The target is a UXT-like protein from Spirurina: MNRSPDECEKYRRFVSERLEVDLADVMKRLNAIVEEIRDYEVLQLAISKIKAAGVKESLETQVNIGRDIFCEAVIAKSDRVIVKLCADIFAELTLDRAEVFIEQRIKLLNLRACLLEKEAHSIRARIHLVLSSLEQLTALH

The starting design is a 67-residue minibinder: SRKEKIKELMKIIIEVIRRYYPDDPEEAEKEIEDMRDFLKPVEKSGESVRITILNAGDGENLEVDIN

The two are predicted to dock like this:
């Protein structure tokens, strides 16, 4: 059992399959955060439009339920909106409080996305290093 | 009292968030702290807020008015 090819293949399979799985998980989490940010940005714009029009009326707006972000009705005169806080928890807020919450939430989500992007870059660098090392080790034929 | 109502609501929120992230306790703790930060100014401001929690128990939704 002194041949390098079997050991190189085992090492490549073990390392690459772990690192590639880790990268896929990080990218999945990153994509979910980006989608959540876009959902909040849509609501943020909707609130801005309601305030600019001077409309004050009760408005029910669905956000982040089933990925269907939708201002169901910009009916004249709304001063409250339903906002997803996290998980399965929702709050009916004034437009001003909703804007403050959304702005803070987007900032937090962007920071988390930045950390995941750095982690993804680190994993990609490790994959490149391993593959380059294996190319050097896979000599002969 | 408003303070006690928020305290009891936060207990339910913690349980719901932990159940929502059973395989990711670090994410659950991040969301719990975000909820604490959200409720702190609500407690102080006296502003009326309605909180809805889906599936708070045996498939029942919970709606809480903080007045």
């Amino acid at each position: 059992m002194n041949r390098s090819p079997d050991e190189c293949e085992k090492y490549r399979r073990f390392v690459s399959e772990r690192l590639e799985v880790d990268l896929a998980d990080v990218m999945k989490r990153l994509n979910a955060i980006v989608e959540e940010i876009r959902d909040y940005e849509v609501l943020q714009l909707a609130i801005s439009k309601i305030k600019a029009a001077g409309v004050k009326e009760s408005l029910e707006t669905q956000v982040n339920i089933g990925r269907d972000i939708f201002c169901e009705a910009v009916i004249a005169k709304s001063d409250r909106v339903i906002v997803k806080l996290c998980a399965d928890i929702f709050a009916e807020l004034t437009l001003d409080r909703a804007e403050v919450f959304i702005e803070q939430r987007i900032k937090l989500l962007n920071l988390r996305a930045c950390l995941l992007e750095k982690e993804a870059h680190s994993i990609r660098a490790r994959i490149h290093l391993v593959l380059s090392s294996l190319e050097q080790l896979t000599a002969l034929h | 009292s408003r303070k006690e109502k928020i305290k009891e609501l936060m207990k339910i929120i913690i349980e719901v968030i932990r159940r929502y992230y059973p395989d990711d306790p670090e994410e659950a703790e991040k969301e719990i702290e975000d909820m604490r930060d959200f409720l702190k100014p609500v407690e102080k401001s006296g502003e009326s807020v309605r909180i809805t929690i889906l599936n708070a128990g045996d498939g029942e939704n919970l709606e809480v008015d903080i007045n």

The site joins the target's strands and loop, around Leu85 to Thr94, with a helical face bearing Arg97, Phe101, Arg105, Leu108 and Arg112. The binder lays a strand alongside the target's and rests two helices on the site. Below, residues numbered 80 or higher are the target's and the rest are the binder's. All structures and all shifts in binding come from computation, and none has been checked by experiment. Each variant is compared with the incumbent, the best design so far.

What do Glu31→Pro and Pro41→Gly together do to the interaction? They are predicted to loosen it, so the starting design stays. In the binder's second helix, Glu31 forms salt bridges with the target's Arg105 and Arg112, whereas proline keeps only the packing on Cys86. Position 41 grazes Arg97 either way. Lost charge pairing is a plausible cause, though either mutation could also disturb the helix.

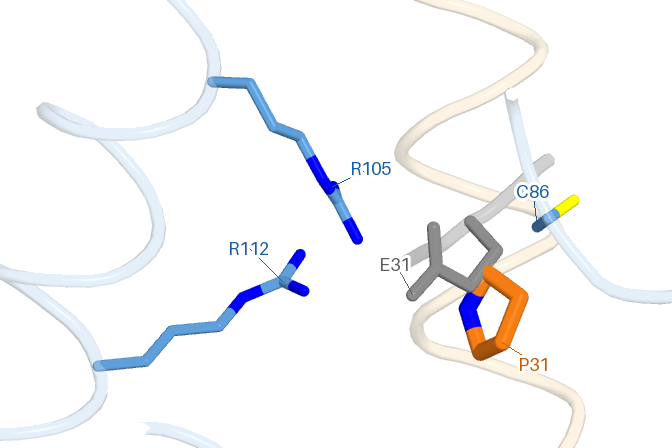
Glu31→Pro beside Cys86, Arg105 and Arg112, with the old side chain gray, the new one orange and target residues blue. These views use one predicted model apiece and draw its polar contacts as dashes; a bond that most other predictions lack is treated as absent in the text.

Would you expect Glu47→Leu to loosen the binder's hold? Yes, in the model it does, and the mutation is dropped. This loop glutamate hydrogen-bonds to Thr94 and pairs with Arg97; leucine merely packs on the arginine. Nearby, Ser48 loses its backbone hydrogen bond to Arg80 and Val49 its packing on Leu93, suggesting that the polar contacts help seat this stretch.

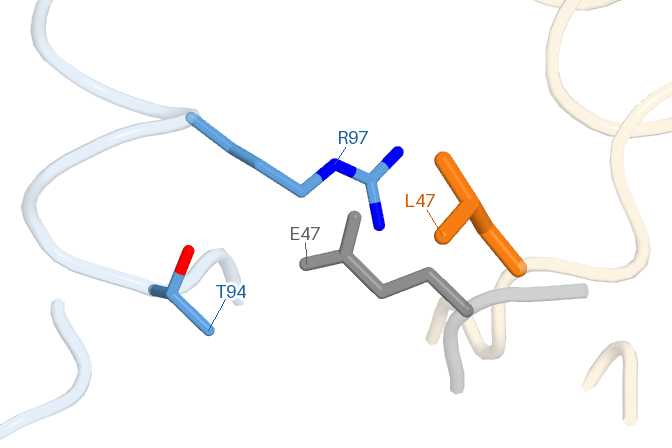
Glu47→Leu with the target's Thr94 and Arg97.

With Asp34→Phe, does the binder become less sticky toward the target? No, it is predicted to become stickier, and this variant becomes the incumbent. Asp34, in the second helix, makes salt bridges to Arg105 and Arg112. Phenylalanine gives these up and packs on Phe101, Arg105 and Leu108. Covering that hydrophobic patch, which includes the arginine's hydrocarbon stem, is apparently worth more than the charge pairs.

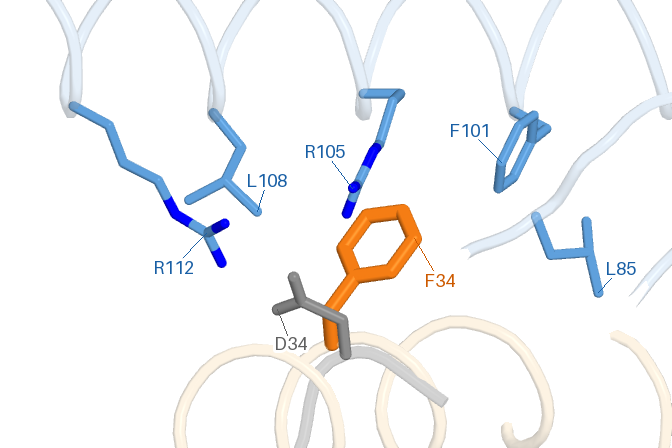
Asp34→Phe among the target's Leu85, Phe101, Arg105, Leu108 and Arg112.

How would you characterise the outcome of Glu31→Asp? Predicted binding is impaired, and Glu31 stays. Aspartate is a carbon shorter, yet it still packs on Cys86 and pairs with Arg105 and Arg112, so the contacts do not explain the decline.

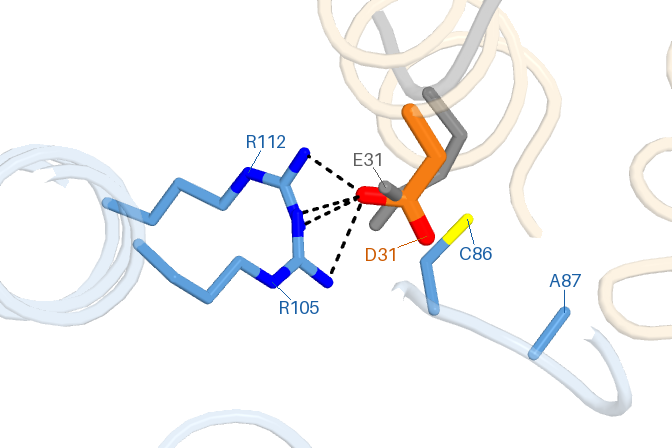
Glu31→Asp near the target's Cys86, Ala87, Arg105 and Arg112.

What happens when Glu31→Asp comes with Glu33→Gln? The computed interaction loosens, and neither is kept. This time Asp31 pairs with Arg112 but misses Arg105, while Ser48 and Val49 lose their contacts with Arg80 and Leu93. Position 33, on the same helix, has no steady target contact before or after, and its share is unclear.

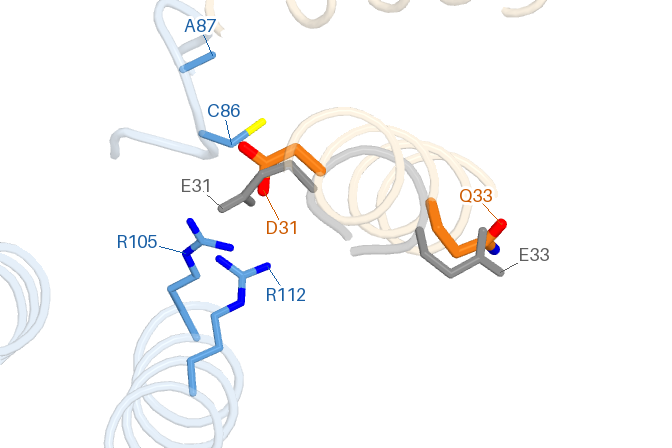
Glu31→Asp and Glu33→Gln, with the target's Cys86, Ala87, Arg105 and Arg112.

Should Glu26→Ile weaken the grip? No, the predicted hold is about the same, and the incumbent stands. Neither side chain at this second-helix position steadily touches the target, so the added hydrophobic group seems to have nothing there to cover.

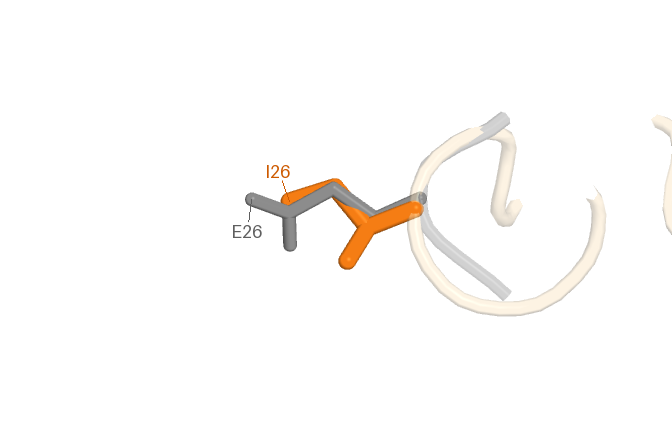
Glu26→Ile, with no target residue close enough to draw.

Do Glu27→Thr and Lys30→Gln make the binder less sticky? No, the model makes it stickier, and both join Phe34 in the new incumbent. In the second helix, Glu27's salt bridge to Arg112 dwindles to a glancing contact from threonine, while Gln30 hydrogen-bonds to that arginine, which Lys30 only brushed. Phe34 gains packing on Gln104 and Phe38 on Arg97, though Glu31 eases off Cys86 and Ile51 off Ala91. Removing a positive charge beside an arginine may help, but neither mutation can be credited alone.

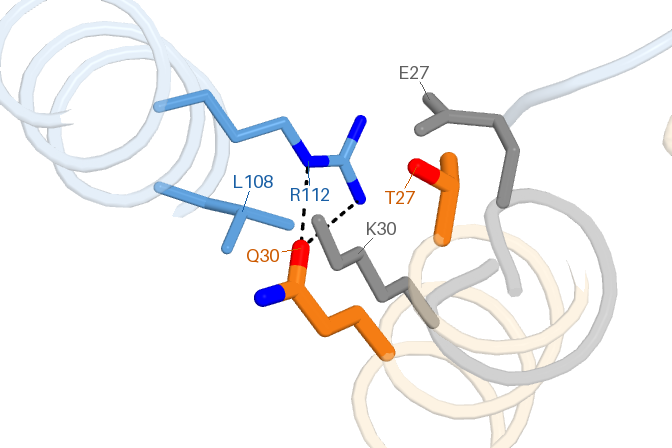
Lys30→Gln and Glu27→Thr near the target's Leu108 and Arg112.

How does binding fare with Glu31→Val and Thr52→Asn? It is predicted to be severely impaired, and the pair is discarded. Valine packs on Cys86 but cannot pair with Arg105 or Arg112, and Gln30 loses its hydrogen bond too. In the binder's strand, Asn52 retains threonine's backbone bond to Phe90. The contacts point toward position 31, although asparagine's poorer fit to strands could contribute.

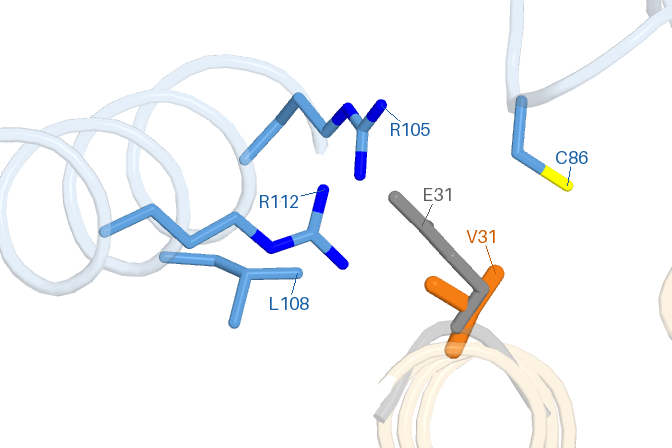
Glu31→Val with the target's Cys86, Arg105, Leu108 and Arg112.

What does Glu31→Ala do by itself? It greatly loosens the modelled interaction and is not kept. Alanine loses the salt bridges and scarcely reaches Cys86. Packing shifts elsewhere: Phe34, Met35 and Ile51 gain contacts with Leu85, Ile89 and Ala91, while Val16, Phe34 and Phe38 lose them with Ile89, Gln104 and Arg97. Since alanine suits helices well, the missing carboxylate is the likely cause.

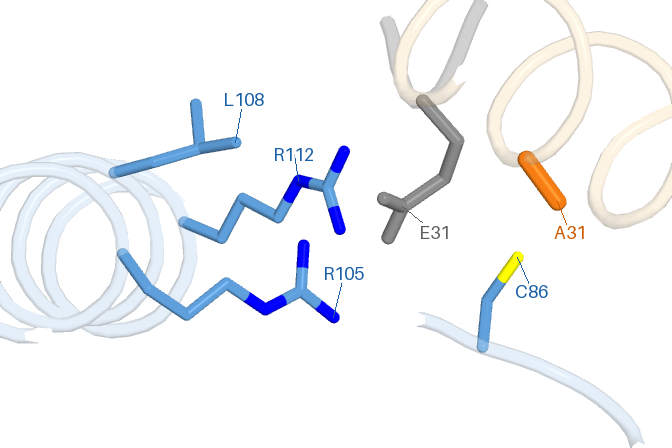
Glu31→Ala with the target's Cys86, Arg105, Leu108 and Arg112.

Would you expect Tyr20→Phe to loosen the hold? No, the computed hold is essentially unchanged, and Tyr20 stays. Either ring packs from the first helix onto Ala87 and Asp88, so the hydroxyl appears to add little.

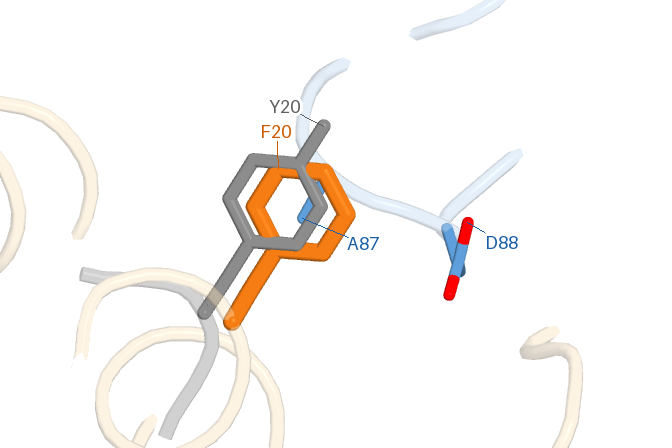
Tyr20→Phe against the target's Ala87 and Asp88.

Is the binder less sticky with Glu31→Asp now that Thr27 and Gln30 are present? No, it is predicted to be about equally sticky, and the incumbent remains. Aspartate keeps the bridges to Arg105 and Arg112 and adds packing on Cys86, while Ser45 gains a hydrogen bond to Arg97. This mutation cost something earlier, so tolerance of the shorter acid seems to depend on its neighbours.

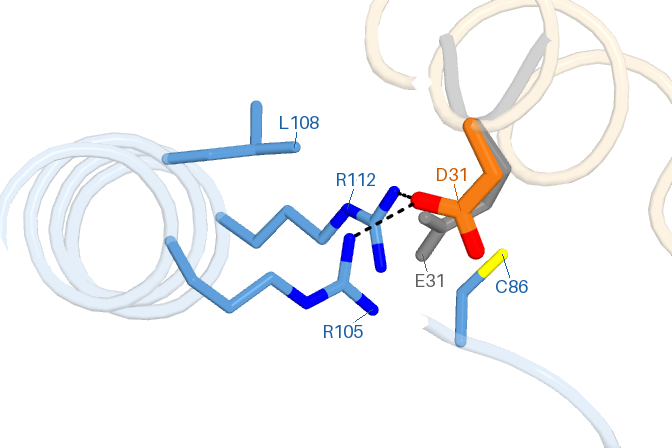
Glu31→Asp beside the target's Cys86, Arg105, Leu108 and Arg112.

What is the outcome of Glu8→Asp together with Glu31→Asp? Predicted binding is about level, so neither is adopted. Position 8, in the first helix, makes no steady target contact with either acid, and Asp31 again pairs with the arginines and packs on Cys86.

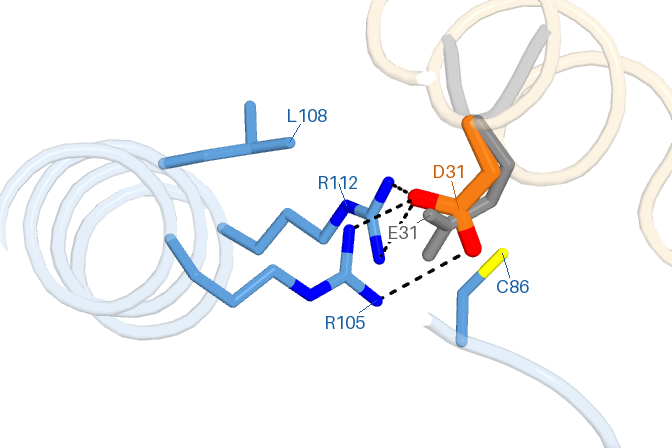
Glu31→Asp from this variant, with the target's Cys86, Arg105, Leu108 and Arg112.

What does Pro41→Ala do to the interaction? Nothing notable in the model, and the proline stays. Both residues only skim Arg97 from the second helix, which suggests that the proline ring is not essential.

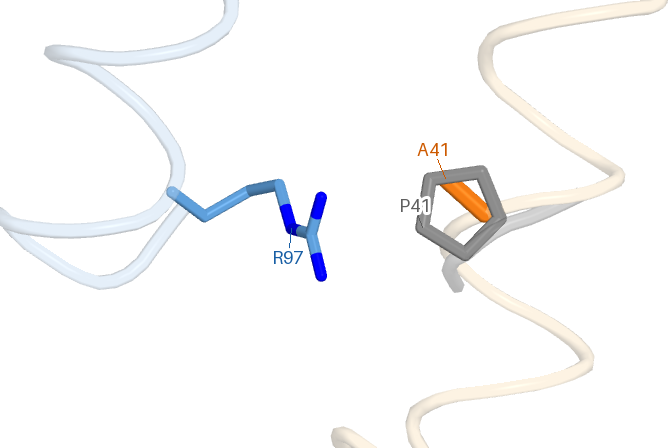
Pro41→Ala near the target's Arg97.

Might Gly57→Pro loosen the hold? No, the predicted hold barely moves, and the incumbent is unchanged. Proline restricts the backbone far more than glycine, but this loop position has no steady target contact with either.

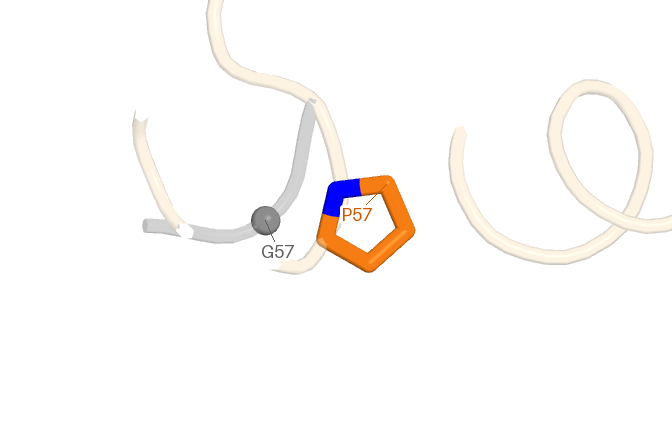
Gly57→Pro, with no target residue near enough to show.

With Ile17→Val and Ile51→His, does the binder become less sticky? Yes, far less by prediction, and both are dropped. Ile17 packs from the first helix on Cys86 and Ile89, whereas the smaller valine just grazes Cys86 and Ala87. In the strand, His51 packs on Ala91, where isoleucine lightly touched Ile89, Phe90 and Ala91. Phe38 gains a backbone hydrogen bond to Arg97 but leaves Leu85 and Leu93, and Val49 also leaves Leu93. The hydrophobic centre seems disrupted, though the blame cannot be divided.

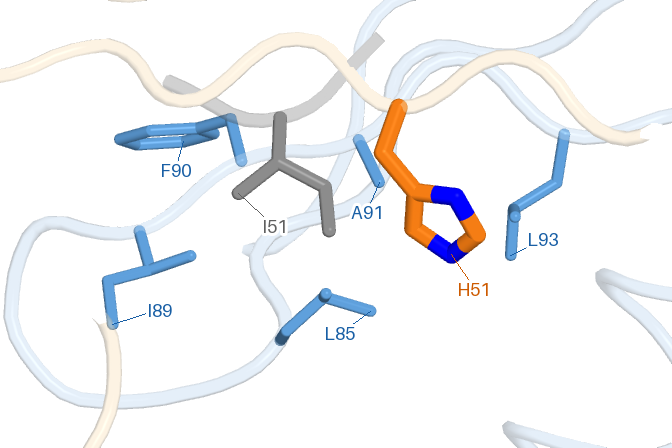
Ile51→His among the target's Leu85, Ile89, Phe90, Ala91 and Leu93.

How would you characterise Thr52→Pro? Computed binding is severely impaired, and Thr52 stays. Proline keeps a backbone hydrogen bond with Phe90 and adds packing on it, Arg50 gains a salt bridge with Glu92, and Ile51 packs on Ala91. These contacts do not explain the loss. Proline lacks an amide hydrogen and fits strands poorly, so it may strain the pairing.

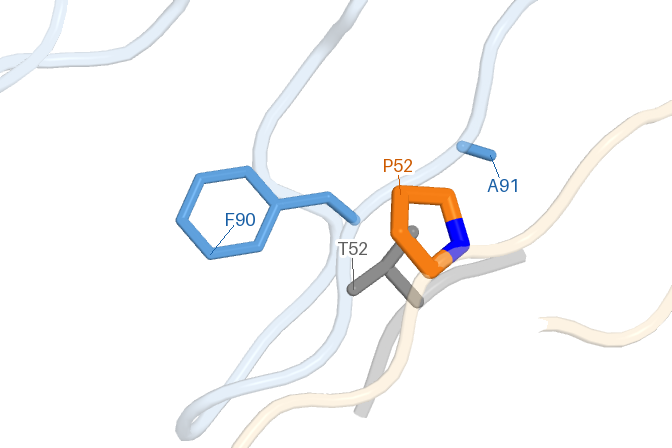
Thr52→Pro beside the target's Phe90 and Ala91.

The best design overall carries Glu27→Thr, Lys30→Gln and Asp34→Phe: SRKEKIKELMKIIIEVIRRYYPDDPETAEQEIEFMRDFLKPVEKSGESVRITILNAGDGENLEVDIN

It is predicted to bind better than the starting design, with a confidently modelled interface.

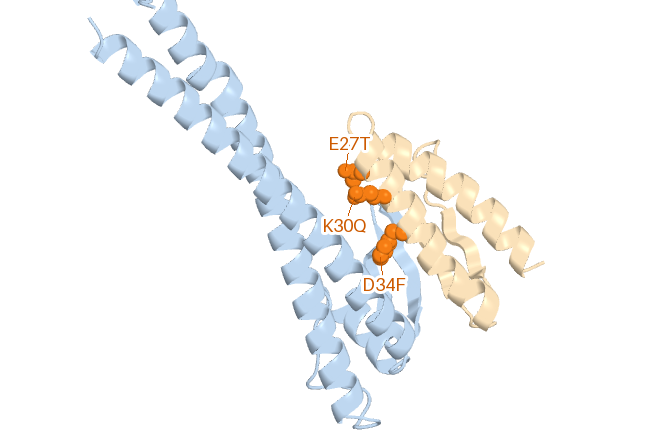
The final complex, with the target pale blue, the binder pale orange and the changed side chains as orange spheres.

So what does this target want from a binder? The predictions favor mixed chemistry along its helix: a large hydrophobic side chain such as Phe34 on Phe101 and Leu108, and an acid at 31 for Arg105 and Arg112, with glutamate the safer choice. They also favor neutral, polar Thr27 and Gln30, as a pair, near Arg112, and Glu47 against Arg97.

The rest of the modelled interface is packing and strand pairing. Ile13, Val16, Ile17, Met35, Phe38, Val49 and Ile53 cover the target's Leu85, Cys86, Ile89 and Leu93, an aromatic ring at 20 rests on Ala87 and Asp88, and the backbones of Arg50, Thr52 and Leu54 bond to Glu92, Phe90 and Asp88. The changes tried at 8, 26 and 57, and alanine at 41, appear to matter little. The predictions argue against removing the charge at 31, putting leucine at 47 or proline at 52, and combining a smaller residue at 17 with a polar one at 51.